Client: The target is a PqqD family protein from unclassified Candidatus Tectomicrobia: MSDPDREKPRTRGEVLCREVDDGFILYDPLTEKVHSLNSSAAYVWDCLDGRLSLAEIAESMQAFPGAGGRDLLRDVLDAVEGFRREGLLLPPDGEAAQRPG

The starting antibody Fv, numbered sequentially along each chain, is: VH: QVQLQQPGAELVKPGTSMKLSCKASGYTFTSGYIHWVKQRPGQGLEWIGMIRPDSGFIKYNENFKSKATLTVDKSSSTAYMQFSSLTSEDSAVYYCVREEIEPKGFIYWLDYWGQGTTLTVSS VL: DIVLTQSPASLAVSLGQRATISCRASESVTYRGDIFMHWYQQKPGQPPKLLIFRGSNLQSGIPVRFSGSGSRTDFTLTINPVEADDVATYYCHQNYDSPETFGSGTKLEIK

The predicted pose of the binder on its target:
């Protein structure tokens, strides 16, 4: 249950993000996994600072080449759900964490 | 297996309207866009537009906006393109095409094409 | 609209030799390393078939003798070695900007 106009997800601070030749990687020291991101997914990751809603992130991407003119909110929701499924985000306030590992 | 089933040929008279079908199977129909592409005999490919079945969102090539209307029927997993007032210039092969998305999101490509419908507009 | 200019319009290549097909975009189709250029093969009487996506990625089931390279505005499809089954027209395609556009095609023949 996510309200894209109200929920403002935030990444776990210990996850490291590094630019590489073919995009970006995330290293999660808790799970010891490496996750590859393209530039657009990395932009979404960088926006998950607890201050922006998913709808605001999608709106900010409308000017992006290759992504503009699309229904981007669905794509942002899917990307964020992917991050959540991997345990890379802080739990929403007031919910018990379901941490991998 | 992914399949996009299109009628092989349609013969129609000028001035009529026509609805071309594209029945999808072998994947989740609502997970991405369906595109439509025109190819006149011996010529290249023209992008007509795309529709996202789950939301109904549509983007048209401006050159086709007054000629074509894209719709979907989610219950039958079928995409449609309807022509307004056909002319001989509409005679072409029309493909429906499935869009795939990179697993990391946000990057797209056309990975599976229907066999195409050859539309002939003739008196 | 982004215009894709393919060269040559046609070429004849001996079996076992290399074919090189060029596609030049009127504007960059690359954003921060992500490439929005794709290649298709179309044999007579058949729909196009995806060969290469995102500039250089080989689609599943396509032989490794097909390769793509390039960035920004200049892209190349290479077929090495050319086999008889490769007689077809090849199209580049960009989805960087709307409307999506295709190149005019390059017809490959065996000489």
């Amino acid at each position: 249950m996510s309200d894209p106009d109200r929920e403002k997800p935030r990444t776990r601070g210990e996850v490291l993000c590094r630019e590489v030749d073919d995009g970006f990687i995330l290293y999660d020291p808790l799970t010891e996994k490496v996750h590859s991101l393209n530039s657009s997914a990395a932009y979404v990751w960088d926006c998950l600072d607890g201050r922006l809603s998913l709808a605001e992130i999608a709106e900010s991407m409308q000017a992006f080449p290759g992504a503009g003119g699309r229904d981007l909110l669905r794509d942002v929701l899917d990307a964020v759900e992917g991050f959540r499924r991997e345990g890379l985000l802080l739990p929403p306030d007031g919910e018990a964490a379901q941490r991998p590992g | 297996q992914v399949q996009l089933q299109q009628p092989g040929a349609e013969l129609v008279k000028p001035g009529t309207s026509m609805k071309l079908s594209c029945k999808a199977s072998g994947y989740t129909f609502t997970s991405g866009y369906i595109h439509w592409v025109k190819q006149r005999p011996g010529q290249g490919l023209e992008w007509i537009g795309m529709i996202r079945p789950d939301s109904g969102f549509i983007k048209y090539n401006e050159n086709f906006k007054s000629k074509a209307t894209l719709t979907v029927d989610k219950s039958s997993s079928t995409a449609y393109m309807q022509f307004s007032s056909l002319t001989s210039e509409d005679s072409a092969v029309y493909y429906c095409v499935r869009e795939e998305i990179e697993p990391k999101g946000f990057i797209y490509w056309l990975d599976y094409w229907g066999q195409g419908t050859t539309l002939t507009v003739s008196s | 609209d982004i215009v894709l200019t393919q060269s040559p319009a046609s070429l004849a290549v001996s079996l076992g030799q290399r074919a090189t097909i060029s596609c030049r975009a009127s504007e960059s189709v690359t954003y921060r390393g992500d490439i929005f250029m794709h290649w298709y093969q179309q044999k007579p009487g058949q729909p196009p078939k995806l060969l290469i996506f995102r500039g250089s990625n080989l689609q599943s089931g396509i032989p490794v003798r097909f390769s793509g390279s390039g960035s920004r505005t200049d892209f190349t499809l290479t077929i090495n070695p050319v086999e008889a089954d490769d007689v077809a027209t090849y199209y580049c395609h960009q989805n960087y900007d709307s409307p999506e556009t295709f190149g005019s095609g390059t017809k490959l023949e065996i000489k």

Consultant: All structures and binding effects here are predictions from modelled interfaces, not measurements.

Client: How does predicted affinity change in the first trial, with heavy-chain Y33→H, S55→W and K104→Q plus light-chain R32→Q?

Consultant: It falls sharply. In the starting design, our template, heavy-chain Y33 and S55 hydrogen-bond to target D71, heavy-chain K104 rests against target S36 and L37, and the light-chain R32 backbone bonds to target S39. The variant has no reliable docked arrangement, and no single substitution can be blamed.

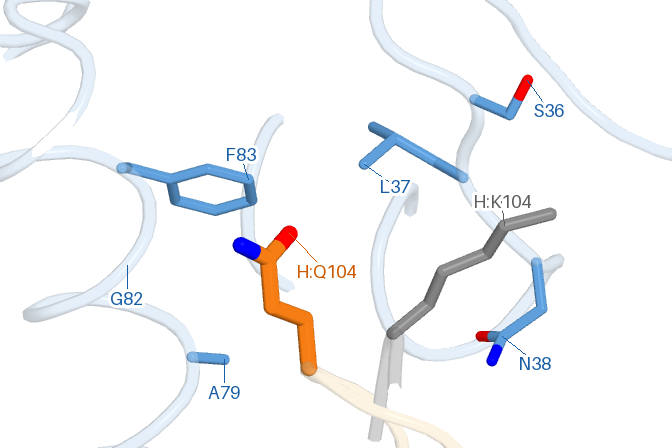
Heavy-chain K104→Q is overlaid on the template's pose, with the old side chain gray, the new one orange and target residues, including S36, L37 and N38, blue. These views use one predicted model apiece and draw its polar contacts as dashes; the text follows the consensus of the predictions, so the two can differ.

Client: Does heavy-chain I107→F weaken the interaction?

Consultant: Yes, the predicted interaction weakens. This CDR-H3 isoleucine lies against target N38, whereas phenylalanine reaches target S39 and F64. Neighboring heavy-chain K104, G105 and F106 lose contacts with target S36, N38 and A41, respectively, suggesting that the larger ring displaces the loop.

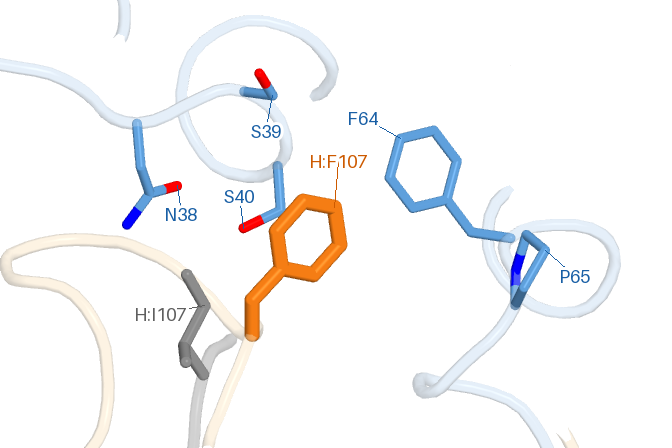
Heavy-chain I107→F is shown with target N38, S39 and F64.

Client: Do heavy-chain R52→K, D54→S and G105→R with light-chain D34→L reduce the hold on the target?

Consultant: Yes, the predicted hold is greatly reduced. In the template, heavy-chain R52 and D54 form salt bridges with target D75 and R74, while heavy-chain G105 and light-chain D34 hydrogen-bond to target N38 and S39. Disturbing both polar patches may be too much, but the variant's placement is too uncertain to tell.

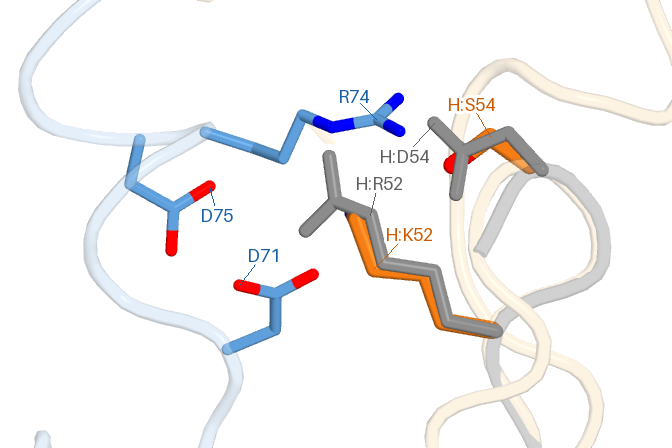
Heavy-chain R52→K and D54→S are overlaid on the template's pose near target D71, R74 and D75.

Client: How does light-chain F36→I rank against the template?

Consultant: Far below it in predicted binding. The CDR-L1 phenylalanine lies against target G66. Glycine leaves its backbone exposed, which a flat ring may cover better than branched isoleucine, though the variant yields no dependable structure to confirm this.

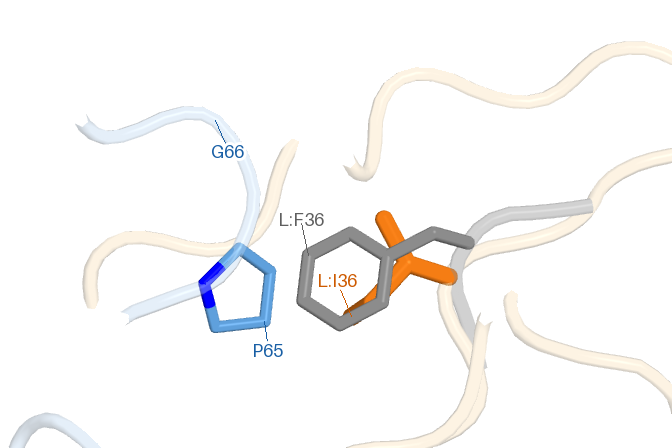
Light-chain F36→I is shown beside target P65 and G66.

Client: Does binding survive heavy-chain Y33→R intact?

Consultant: No, predicted binding weakens severely. This CDR-H1 tyrosine hydrogen-bonds to the backbone of target D71. Arginine's contacts are unresolved, but it replaces a rigid ring with a flexible, positive side chain, plausibly unwelcome near target R70.

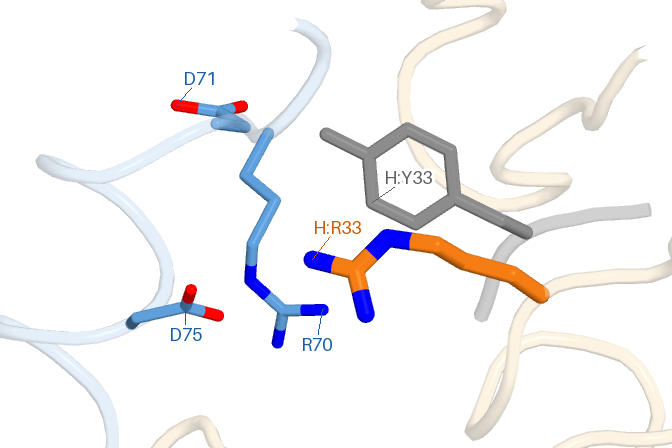
Heavy-chain Y33→R is shown with target R70, D71 and D75.

Client: Does light-chain R32→W tend to improve or spoil binding?

Consultant: It is predicted to spoil it badly. This CDR-L1 arginine bonds to target S39 through its backbone, which tryptophan could also do, so that contact does not explain the result. Bulk may be the problem, but the variant cannot be placed reliably.

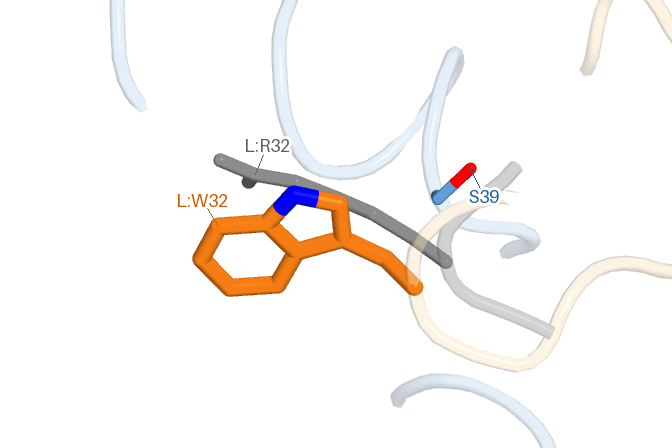
Light-chain R32→W is shown next to target S39.

Client: What happens to predicted affinity with light-chain Y31→Q?

Consultant: It drops steeply. The CDR-L1 tyrosine sits against target F64 and P65, a nonpolar surface well suited to an aromatic ring. Glutamine probably cannot replace that broad face, and no convincing complex emerges.

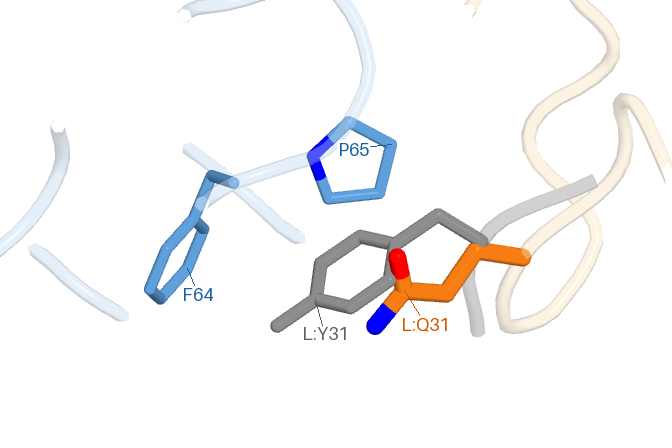
Light-chain Y31→Q is shown with target F64 and P65.

Client: Do heavy-chain Y33→K, F57→L, G105→M and F106→I weaken the interaction?

Consultant: Yes, the computed interaction is far weaker. Heavy-chain F106 normally nestles among target S40, A41, V44, M61, D75, V76 and A79. The other substituted positions meet target N38 and the stretch from G69 to D71. Isoleucine may underfill the pocket, but the new contacts are uncertain and this trial cannot separate the effects.

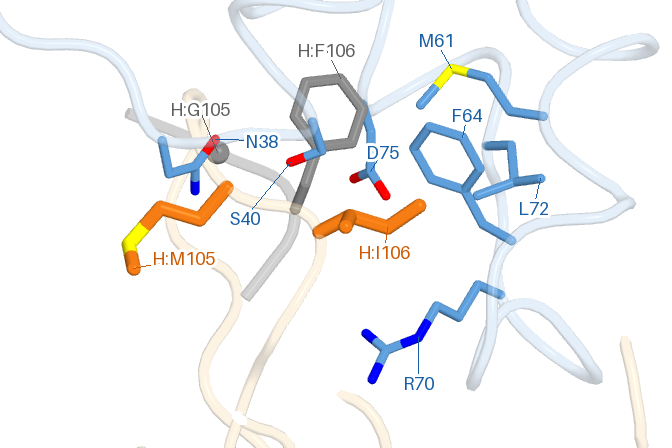
Heavy-chain F106→I and G105→M are shown among target N38, S40, M61 and D75.

Client: Does heavy-chain K104→T loosen the hold?

Consultant: No, the predicted hold becomes firmer. Lysine in this CDR-H3 position touches target S36 and L37, while the shorter, neutral threonine keeps only L37. Heavy-chain R52 and Y108 also lose polar links to target D75, and light-chain E100 loses its salt bridge to target R70, so the contacts do not explain the gain. The template now carries T104.

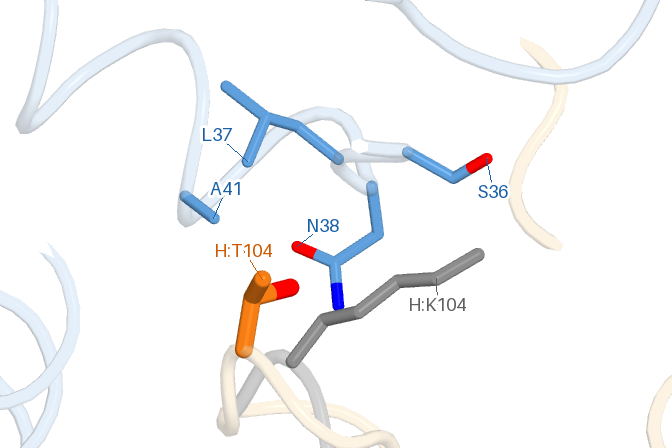
Heavy-chain K104→T is shown with target S36, L37, N38 and A41.

Client: Where does heavy-chain G105→M rank against that template?

Consultant: Far below it in predicted binding. Methionine keeps glycine's backbone hydrogen bond to target N38 and adds packing there, and heavy-chain R52 regains target D75. However, heavy-chain E102 loses its bond to target N38, and light-chain R32 its bond to target S39. A side chain here may crowd the neighboring polar contacts.

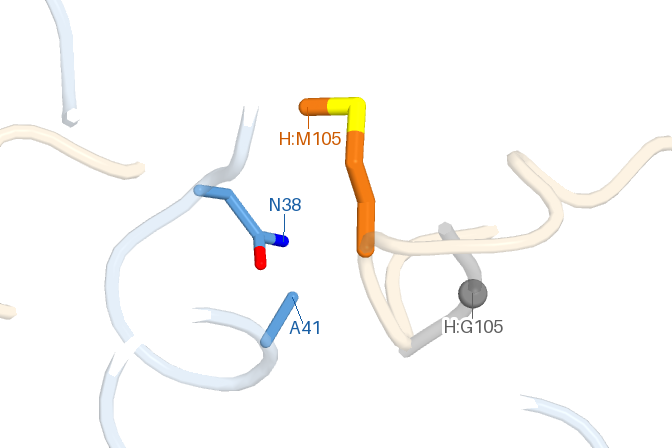
Heavy-chain G105→M is shown near target N38 and A41.

Client: Does binding stay intact with heavy-chain F106→V?

Consultant: No, it is predicted to weaken greatly. Valine still touches target S40 and D75, and its backbone bonds to target S40 and R70, but the ring's contacts with target A41, V44, M61, V76 and A79 disappear. New polar contacts apparently cannot pay for vacating this largely hydrophobic pocket.

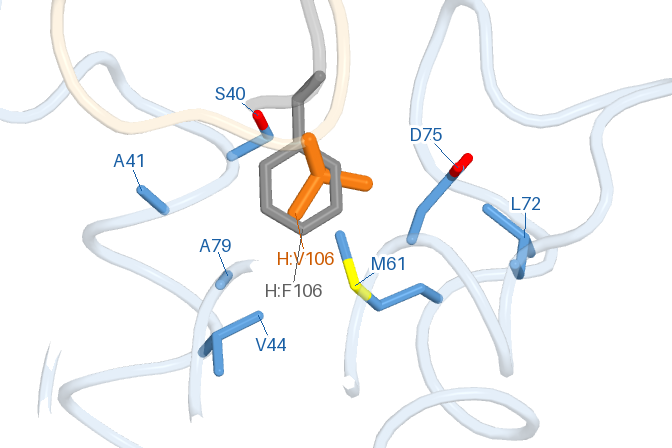
Heavy-chain F106→V is shown among target S40, V44, M61, D75 and A79.

Client: Do heavy-chain S55→H, E99→P and I107→P with light-chain S98→F improve or spoil binding?

Consultant: They spoil predicted binding severely. In the template, heavy-chain E99 pairs with target R70 and heavy-chain I107 meets target N38, while the serines only graze target D71 and G69. The prolines remove a complementary charge and may distort CDR-H3, but without a trustworthy structure the cause stays open.

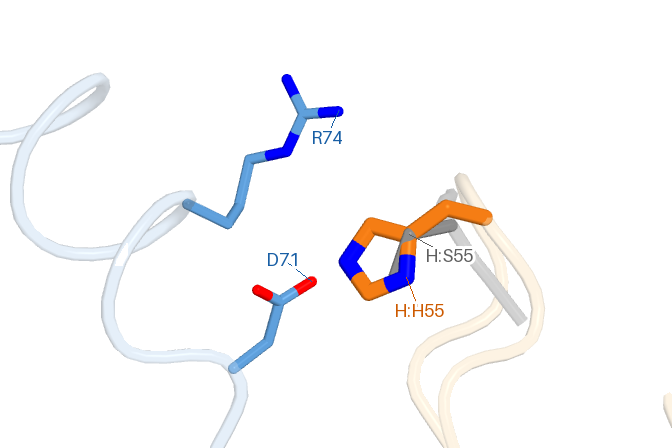
Heavy-chain S55→H is overlaid on the template's pose beside target D71 and R74.

Client: How does predicted affinity respond to light-chain Y96→F?

Consultant: It holds about steady. Either CDR-L3 residue rests on target P65 and bonds backbone to backbone with target G66, so the hydroxyl seems dispensable. The template keeps tyrosine.

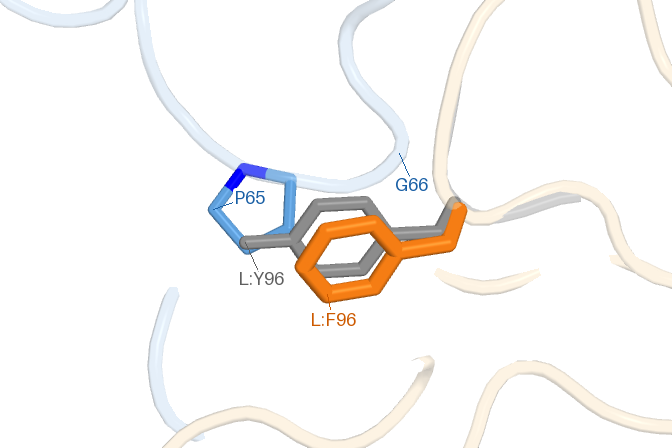
Light-chain Y96→F is shown with target P65 and G66.

Client: Do heavy-chain Y33→S, E102→Y, G105→N and I107→L weaken the interaction?

Consultant: Yes, the modelled interaction is far weaker. Serine loses tyrosine's contacts with target R70 and D71, heavy-chain Y102 loses glutamate's bond to target N38, and leucine only brushes N38. Asparagine adds contacts with that same target residue, apparently too little to compensate, though the individual effects are not separable.

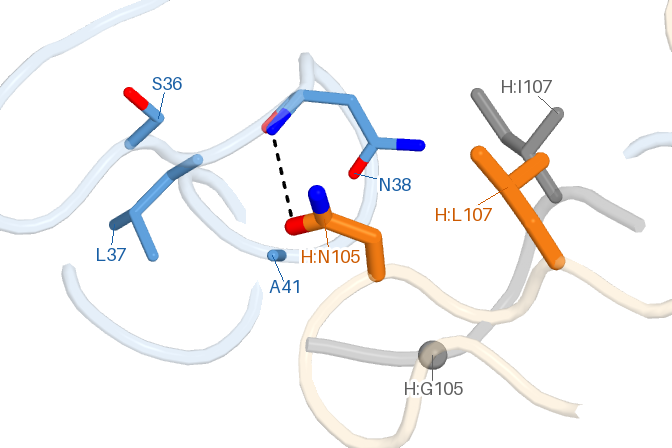
Heavy-chain G105→N and I107→L are shown with target S36, L37, N38 and A41.

Client: Does heavy-chain F57→N reduce the hold?

Consultant: No, the predicted hold strengthens. The CDR-H2 phenylalanine lies across target G69, R70 and D71, whereas asparagine hydrogen-bonds to the G69 and D71 backbones while still touching D71. A small amide seems to suit this loop's available backbone groups. Heavy-chain R52 and Y108 also regain their links to target D75, although R52 gives up target D78. N57 joins the template.

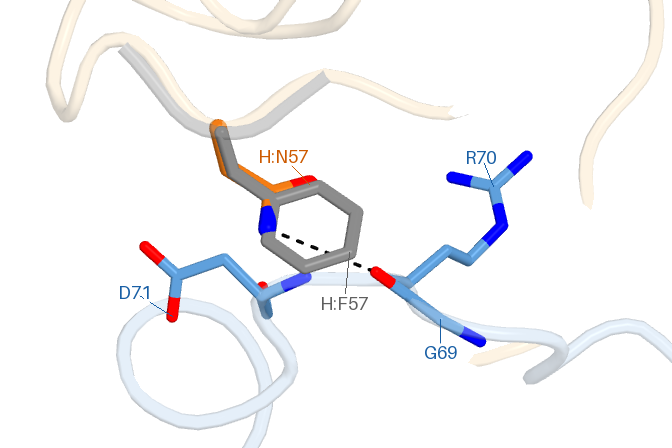
Heavy-chain F57→N is shown with target G69, R70 and D71, the old binder overlaid on the new pose.

Client: How does a variant with heavy-chain R52→Y, S55→A and Y108→K plus light-chain Y31→W rank?

Consultant: Far below the template in predicted binding. Heavy-chain positions 52 and 108 lose their salt bridge and hydrogen bond to target D75, and alanine cannot keep serine's bond to target D71. Tryptophan still covers target F64 and P65 but no longer meets S39. The polar losses are a plausible cause, though none is isolated.

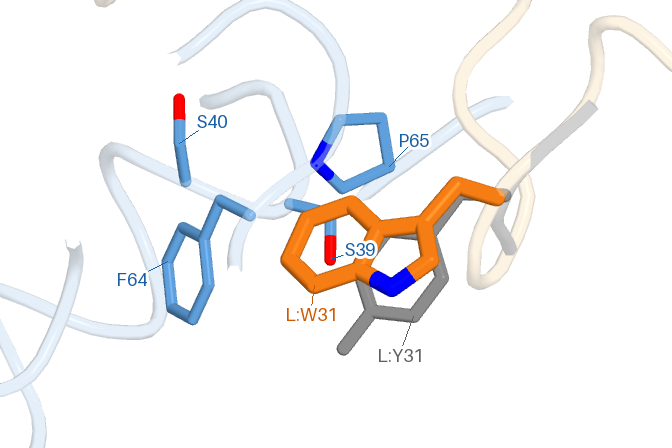
Light-chain Y31→W is shown with target S39, S40, F64 and P65.

Client: Does binding survive heavy-chain I101→Y, T104→P and Y108→D with light-chain R32→P?

Consultant: Yes, and it is predicted to improve, with the binder shifting on the target. Where heavy-chain I101 simply touches target D75, tyrosine hydrogen-bonds to target D75 and D78. Heavy-chain P104 trades threonine's bond to target N38 for nonpolar packing against target A41, A79 and F83. Heavy-chain D108 gives up tyrosine's contacts with target R70 and D75 and bonds to N38, which heavy-chain E102 and G105 release.

Light-chain P32 loses arginine's salt bridge to target E19 and backbone bond to target S39, retaining only glancing contact. A better fit along the target helix bearing D75 to F83 may outweigh those losses, but the credit belongs to the set, which is carried forward whole.

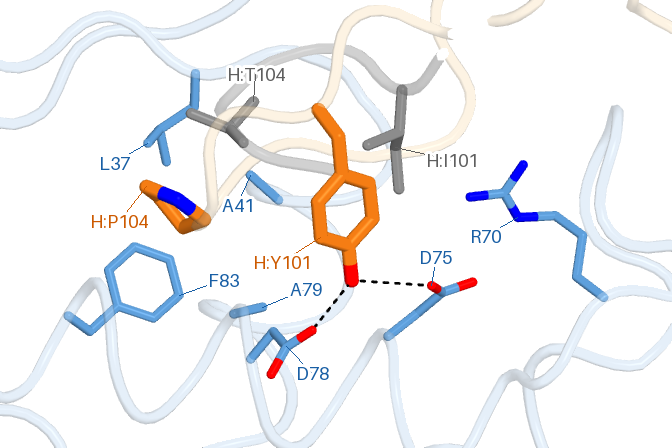
Heavy-chain T104→P and I101→Y are shown with target A41, D75, D78, A79 and F83.

Client: Which design is best overall?

Consultant: The one combining heavy-chain F57→N, I101→Y, K104→P and Y108→D with light-chain R32→P. Its predicted binding is far better than the starting design's, and its interface is modelled with confidence: VH: QVQLQQPGAELVKPGTSMKLSCKASGYTFTSGYIHWVKQRPGQGLEWIGMIRPDSGNIKYNENFKSKATLTVDKSSSTAYMQFSSLTSEDSAVYYCVREEYEPPGFIDWLDYWGQGTTLTVSS VL: DIVLTQSPASLAVSLGQRATISCRASESVTYPGDIFMHWYQQKPGQPPKLLIFRGSNLQSGIPVRFSGSGSRTDFTLTINPVEADDVATYYCHQNYDSPETFGSGTKLEIK

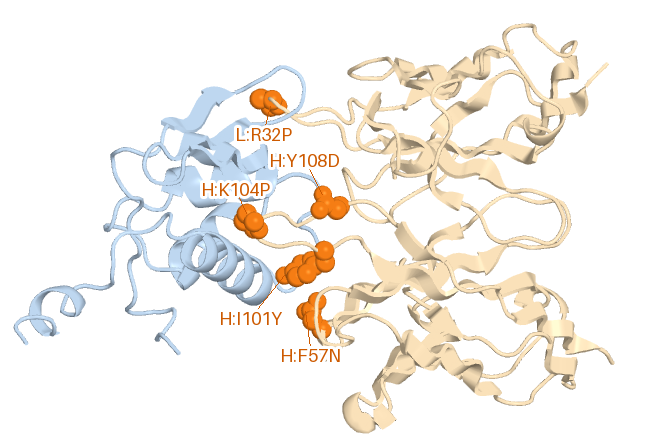
The whole final complex shows the target in pale blue, the binder in pale orange and side chains that differ from the start as orange spheres.

Client: What does this target want from a binder?

Consultant: The predictions favor aromatic packing surrounded by matched polar groups. Heavy-chain F106 fills the pocket lined by target V44, M61 and A79. Light-chain rings at 31, 36 and 96 cover target F64 to G66, with tyrosine or phenylalanine serving at 96.

Along target G69 to D78, they favor heavy-chain tyrosine at 33 and asparagine at 57 for hydrogen bonding. The best design also pairs heavy-chain E99 with target R70, heavy-chain D54 with target R74, and heavy-chain R52 with target D75 and D78, though these are never varied alone. Heavy-chain Y101, P104 and D108 with light-chain P32 are favored as a group.

The predictions argue against shrinking heavy-chain F106, adding bulk at heavy-chain 105 or 107, putting tryptophan at light-chain 32, or giving up the rings at heavy-chain 33 and light-chain 31 and 36.